User: The target is a SAM-dependent methyltransferase from Actinomycetes.

Target sequence: MDDDGPRGWGAPLHSAVLDVAAVGPGTRLLDLGCGTGRLARAAVDRGAAVTGVDLDADAVAQAAADVPGATFAVRHAQDPPPGPFDVVTAVQLLMHVADPVAVLRRAGRVGGVVVATVWGRDAECDLRVLQEALAARRPGRGPAVSEPARLRAMAERAGLAVERLDEVLVPFSYADEDELLQPLLATPVGRAAARRADPEGLRSTVLETLEPYRTGDGGYRLENLFRVLVARPA

Starting nanobody, numbered sequentially along the chain: EVQLVESGGGLVQPGGSLRLSCAASGYTISNYAMGWYRQAPGKGREFVAAIIWDGDTVYADSVKGRFTISRDNSKNTVYLQMNSLRAEDTAVYYCAALGLYYDLPGYWGQGTQVTVSS

Folding the sequences together gives this model.
Amino acid sequence: MDDDGPRGWGAPLHSAVLDVAAVGPGTRLLDLGCGTGRLARAAVDRGAAVTGVDLDADAVAQAAADVPGATFAVRHAQDPPPGPFDVVTAVQLLMHVADPVAVLRRAGRVGGVVVATVWGRDAECDLRVLQEALAARRPGRGPAVSEPARLRAMAERAGLAVERLDEVLVPFSYADEDELLQPLLATPVGRAAARRADPEGLRSTVLETLEPYRTGDGGYRLENLFRVLVARPA
Amino acid sequence: EVQLVESGGGLVQPGGSLRLSCAASGYTISNYAMGWYRQAPGKGREFVAAIIWDGDTVYADSVKGRFTISRDNSKNTVYLQMNSLRAEDTAVYYCAALGLYYDLPGYWGQGTQVTVSS
């Protein structure tokens, strides 16, 4: 499974980010929390001069190998390299940092525009049914950054003027139940769920829950909303 | 602001016991799965134990019967009681919030060292 979803799931989200920031030839882009470089690769393909940073040294090494047109370093998102950058991106990062306001503030100090993405609310993401079935989190409890008013308030507290707060629907498509189930059941939460039920019973329960999302070819399609924040130094 | 702070590590003889604590702030642990991982020198982090928001638990095979994960929601704290410690339990132990589709792995505590040595 590719990060938090099926292989290639992030491409529509990355396109939306690069489109709203008008990333193109000569754009100086800083990718905060770059992971293995998927957004950075897409930005390089559009002609941007890309710098990526992440705390995970293995991910950074992979990014450098996969995206030789960009520069990568092991670095905290709260300690970005000096600018100036035209665009600073924080794709799927703010829900994973101690102080999202500090990250946004630092991003605004080195870049002309900050673009961040987060998951939508649980009710806006079909994947909620899996979180509930595997007891990953209490039903109805999502991160604060997924609330539009709270995300906007965080950006404003960071000294940014919010230009846009868009919604992007991103499908998670699985070719069959094994592509969906195997990565989920390998997680600690998935293993806990398998321990509570016999494996066949858990499989049946999850697949019954997913029946509304079944496609005609025997696969599954889950629609998930993401928020795209575009903000500028005020 | 979210913090996870581990404590309770130390030096102990084989067969001894330790109790680790993970105090959370800015983060309500009763809404999530919480876990313990450990990392020995030169190795990757490995799963030790988890407690689900509804109270169910899971353990790595290597610690079953010796370790007990628990939590106190009123103190927003997760515990790992480690009994019958062995040299191979020597590691830095990390507390983490566990999620299905976005692990909150940006939230590992600083770790607490456990050393089991004669």

All structures and outcomes here are computed predictions, untested by experiment.

Does G106Y impair binding to the target?

Reply: No, predicted binding is left intact, and the starting design remains the running best. Gly106, in the binder's CDR3 loop, has no steady partner. Tyrosine lies against target Arg137 and Pro143 and hydrogen-bonds to His96 and Arg137. However, the pose shifts and binder Tyr102 loses its packing with target Trp119 and Arg137, so gains and losses may cancel.

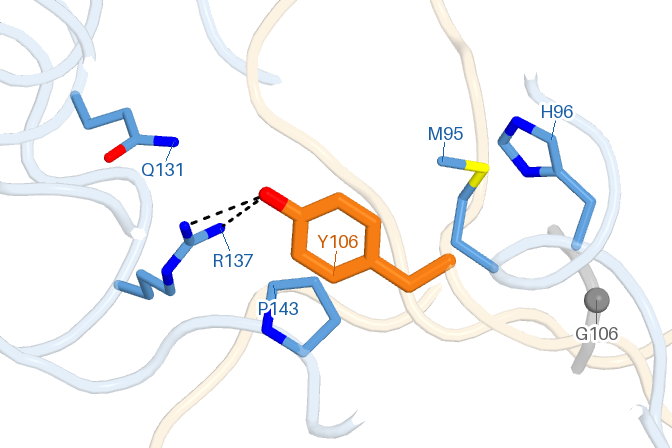
G106Y near target His96, Arg137 and Pro143, with the old binder laid onto the new pose, the old side chain gray, the new one orange and target residues blue. In every panel, a dashed line is a polar contact in that particular model; a bond that most other predictions lack is treated as absent in the text.

User: Is I52L+L100F likely to hurt the interaction?

Reply: No, the modelled interaction stays about the same, and neither change is kept. In CDR2, residue 52 still touches target Ala135 but trades Ala192 for Arg196. In CDR3, Phe100 retains target Leu130, Gln131 and Leu184 but loses Leu134. Both changes preserve hydrophobic character, which may explain the tolerance.

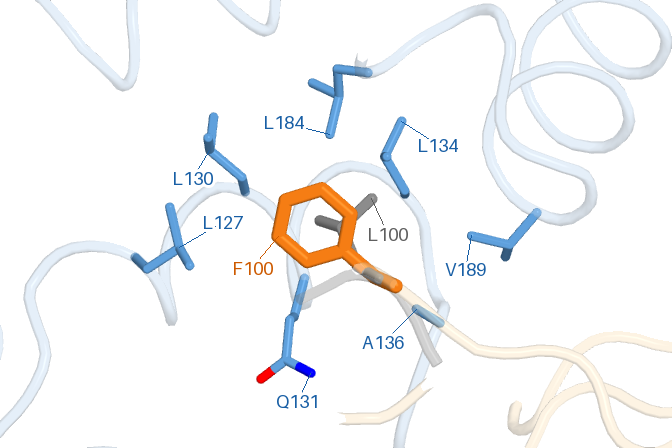
L100F among target Leu130, Gln131, Leu134 and Leu184.

User: Tell me whether Y101R binds better or worse than the running best.

Reply: Neither; predicted binding looks about equal, so Tyr101 stays. Its ring rests on target Trp119, Leu127, Leu130, Gln131 and Leu184, whereas arginine turns toward Asp3 and Asp4. Those acidic neighbors may compensate for the lost packing.

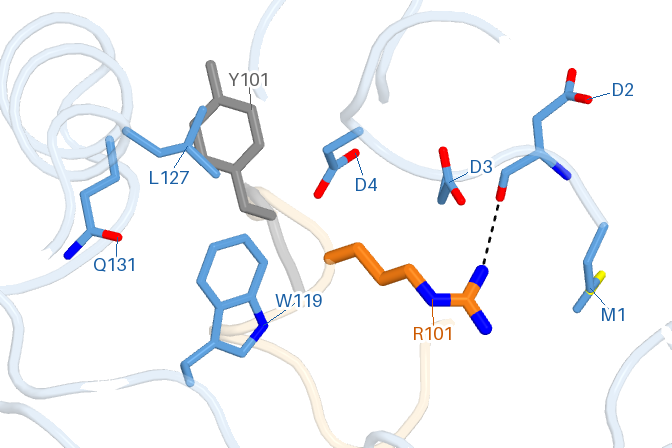
Y101R with target Asp3, Asp4, Trp119 and Leu127.

User: Does Y102K+L104F disrupt association with the target?

Reply: No, association is predicted to improve, making this the running best. The pose shifts, and CDR3 residue 102 gives up target Met95, His96, Trp119, Arg137 and Pro143 for a salt bridge with Asp3. Where binder Leu104 only grazed target His96, phenylalanine meets Trp119, Asp122 and Gln131. Charge pairing, aromatic packing or both could be responsible.

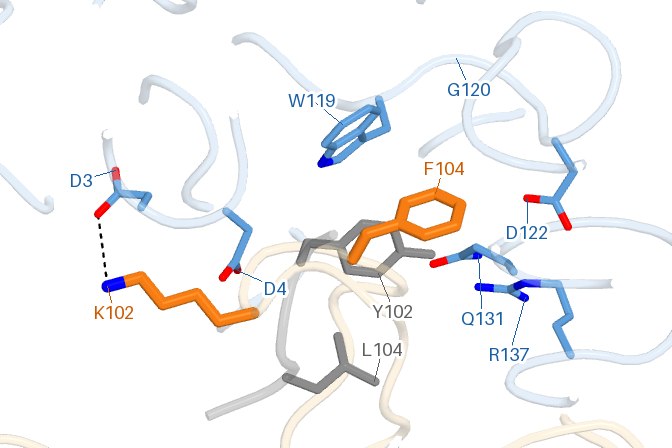
Y102K+L104F with target Asp3, Trp119, Asp122 and Gln131.

User: Tag V58F+L100W as better, worse or tie.

Reply: Worse, by prediction, so both are dropped. Val58 in CDR2 had touched target Pro188 and Ala192, while binder Leu100 sat among target Leu130, Leu134 and Leu184. The variant has no reliable placement. Crowding by either larger ring is plausible, but there are no trustworthy contacts to confirm it.

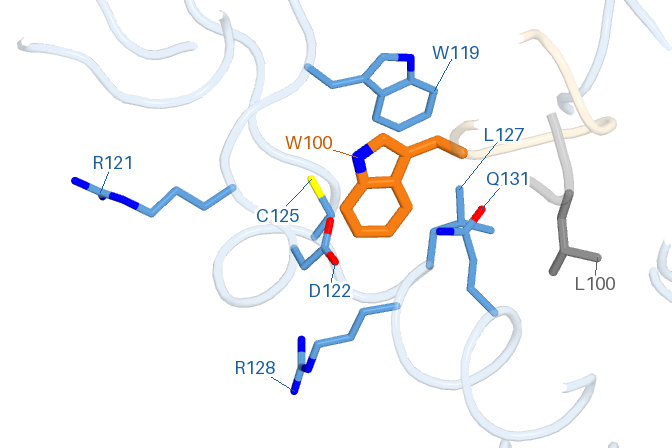
L100W, laid onto the earlier design's pose, near target Trp119, Leu127 and Gln131.

User: Does W53I impair binding?

Reply: No, it improves predicted binding and joins the running best. Tryptophan at this CDR2 position touched target Ala135, Arg137 and Arg138. Isoleucine keeps these, adds Ala136 and makes a backbone-to-backbone hydrogen bond with Ala135. Binder Ser30 also gains a hydrogen bond to target Arg138. The smaller, branched side chain may let CDR1 and CDR2 settle against this target loop.

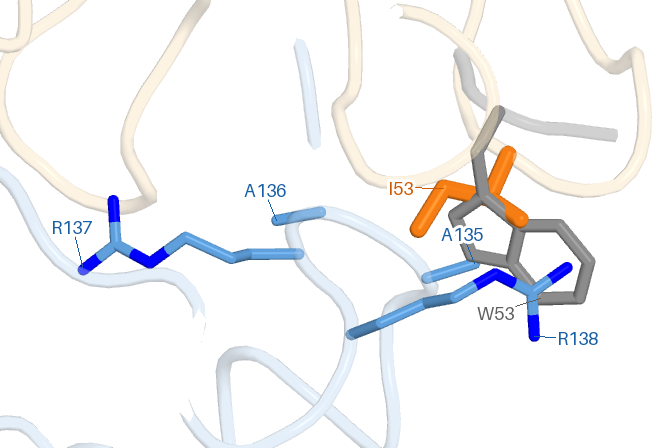
W53I beside target Ala135, Ala136, Arg137 and Arg138.

User: Is L98F likely to hurt the interaction?

Reply: Yes, the predicted loss is large, so Leu98 stays. This CDR3 leucine rests against target Val189, while phenylalanine merely brushes Ala136. In CDR1, Asn31 and Tyr32 lose target Arg141, and binder Ala33 loses its packing with target Ala136. The rigid ring may fit poorly in this design and unsettle the neighboring loop.

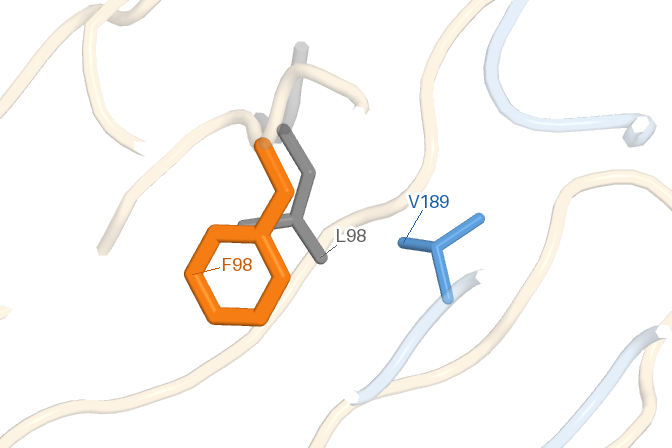
L98F beside target Val189.

User: Does I53S+L100F leave binding better or worse than the running best?

Reply: Far worse in the predictions, with no dependable pose, and neither change is kept. Binder Ile53 had covered target Ala135 through Arg138, and binder Leu100 the leucine-rich patch around target Leu130. Phe100 was tolerated earlier, which casts suspicion on the small, polar serine, but this round cannot separate them.

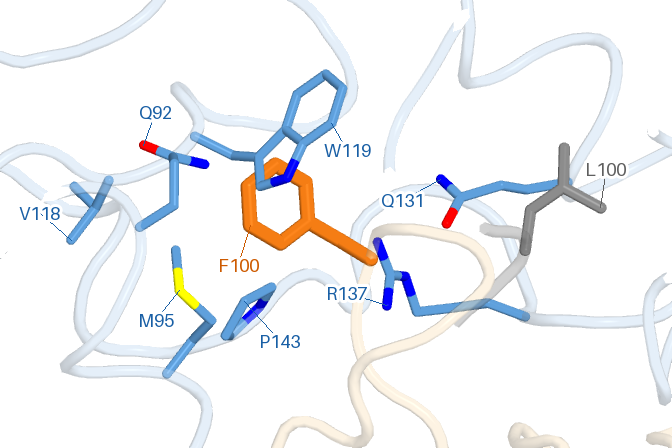
L100F, laid onto the earlier design's pose, near target Met95, Trp119 and Arg137.

User: Does G106Y disrupt association when made on the current running best?

Reply: No, computed association is promoted, and Tyr106 is carried forward. Glycine only skimmed target Met95 and His96. Tyrosine brings a backbone hydrogen bond to His96, and binder Tyr101 gains target Gly5 and Phe172, although CDR1 loses target Arg141. The same change tied earlier, so its value seems to depend on the surrounding sequence.

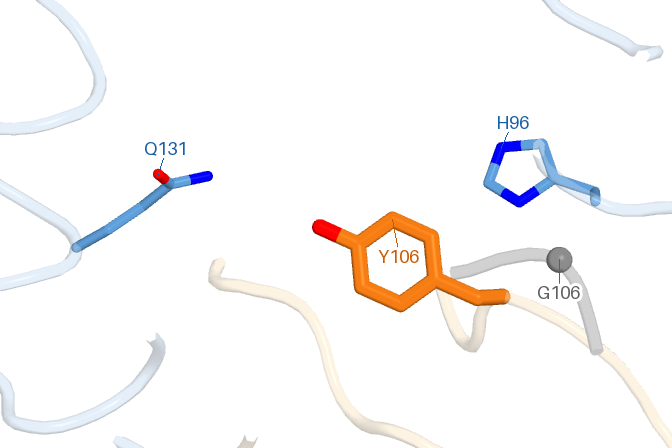
G106Y near target His96 and Gln131, with the old binder laid onto the new pose.

User: Tag I53W+G99S as better, worse or tie.

Reply: Worse, by a wide predicted margin, so both are discarded. The pose shifts, and Trp53 lacks isoleucine's backbone bond to target Ala135 and its contact with Arg138. In CDR3, Ser99 hardly reaches the target, much like glycine. This fits the earlier preference for Ile53, though losing glycine's flexibility could also matter.

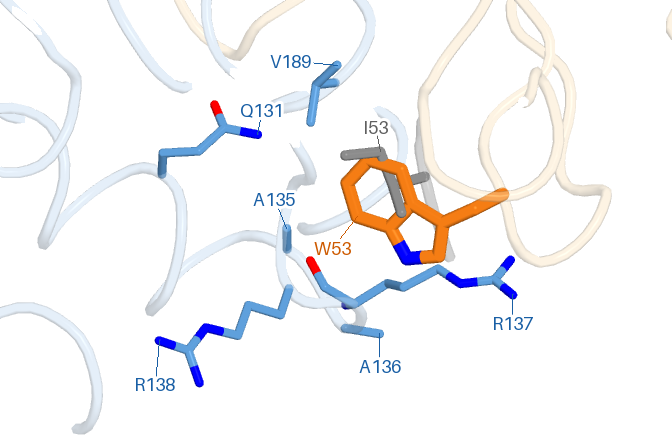
I53W with target Ala135, Ala136, Arg137 and Arg138.

User: Does V58Q+L100I impair binding?

Reply: No, modelled binding improves, and both enter the running best. Gln58 keeps target Arg191 and Ala192 but loses Pro188 here. Ile100 stays on the target's leucine-rich patch, exchanging Ala136 for Leu184, and binder Asp56 gains a salt bridge with target Arg196. A closer hydrophobic fit or that charge pair may help, but neither change is tested alone.

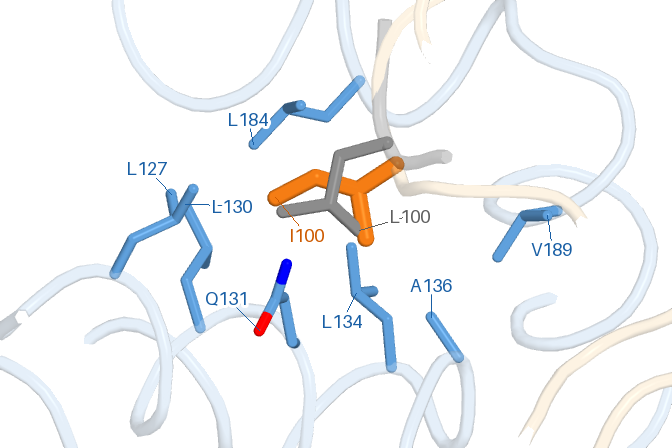
L100I among target Leu127, Leu130, Leu134 and Leu184.

User: Is I52D+K102N likely to hurt the interaction?

Reply: Yes, it is expected to hurt badly, and the running best stands. Binder Ile52 nestles among target Ala135, Val189, Ala192 and Ala193, while aspartate retains only Ala135. Residue 102 makes only glancing contact before and after. Placing a charge in a nonpolar site is therefore the likelier cause, though unproven.

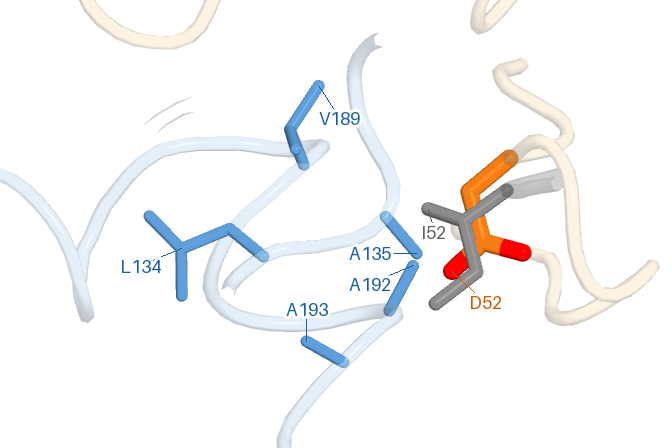
I52D with target Ala135, Val189, Ala192 and Ala193.

User: Tell me whether D54W+P105H leaves binding better or worse.

Reply: Better, as modelled, and this becomes the running best. CDR2 residue 54 gives up its salt bridge with target Arg196, but tryptophan spreads over Ala135, Ala193 and Arg196, with a backbone hydrogen bond to that arginine. In CDR3, His105 turns proline's faint contact with target His96 into a backbone hydrogen bond. Either the broader packing or a backbone freed from proline could contribute.

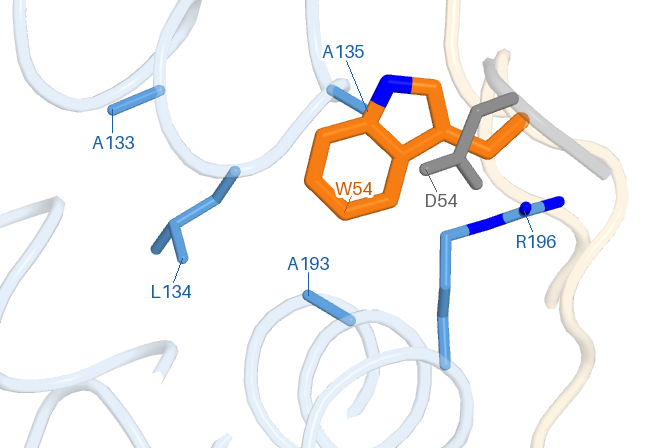
D54W beside target Ala135, Ala193 and Arg196.

User: Does L98F+Y106L disrupt association?

Reply: No, predicted association is essentially unaffected, and neither change is adopted. This time Phe98 preserves leucine's contact with target Val189, perhaps explaining why the earlier penalty is absent. Binder Tyr106 by now lies against target Met95, Trp119, Arg137 and Pro143; leucine keeps Met95 and Pro143, which may suffice.

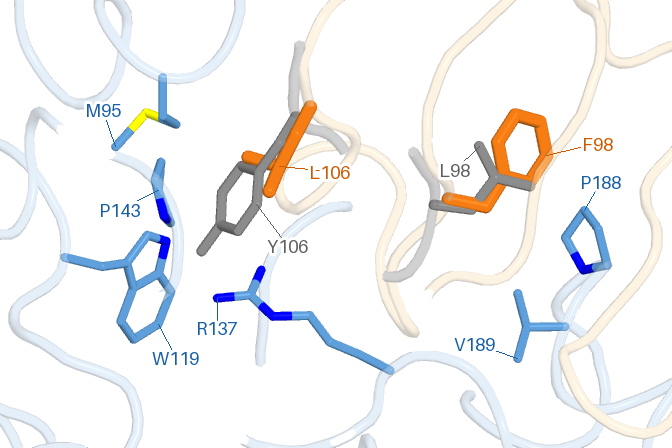
L98F+Y106L with target Met95, Trp119, Pro143 and Val189.

User: Which design is best overall?

Reply: The one carrying W53I+D54W+V58Q+L100I+Y102K+L104F+P105H+G106Y. It is predicted to bind far better than the start, with a confidently modelled interface.

Its sequence: EVQLVESGGGLVQPGGSLRLSCAASGYTISNYAMGWYRQAPGKGREFVAAIIIWGDTQYADSVKGRFTISRDNSKNTVYLQMNSLRAEDTAVYYCAALGIYKDFHYYWGQGTQVTVSS

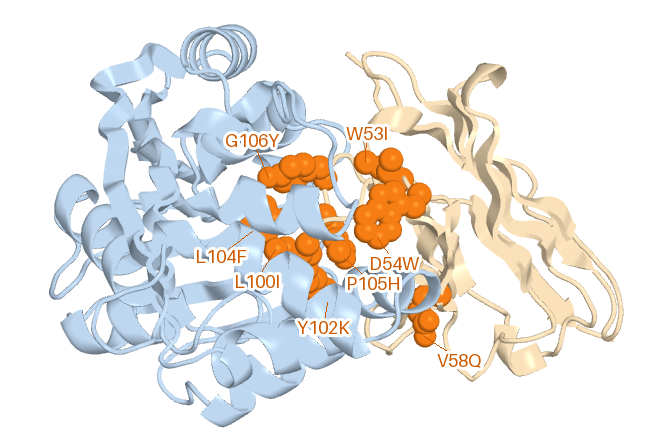
The final complex, with the target pale blue, the binder pale orange and side chains that differ from the start as orange spheres.

User: What does this target want from a binder?

Reply: The predictions favor hydrophobic packing framed by backbone hydrogen bonds. CDR1 and a compact Ile53 follow the target loop from Ala135 to Arg138. Nonpolar Ile52 and Trp54 cover the target helix around Ala193, while the binder's acidic Asp56 pairs with target Arg196.

In CDR3, they favor an aliphatic residue at 100 on the leucine-rich patch and a hydrophobic residue at 98 that reaches target Val189. Aromatics at 104 and 106 suit target Trp119, and residue 105 offers a hydrogen bond to target His96. Several of these preferences rest on paired changes.

They argue against a charge at binder position 52, serine or tryptophan at 53, and large rings at 58 and 100 together, again mostly on paired evidence. Phenylalanine at 98 is risky, tolerated only in a design where it keeps its contact with target Val189.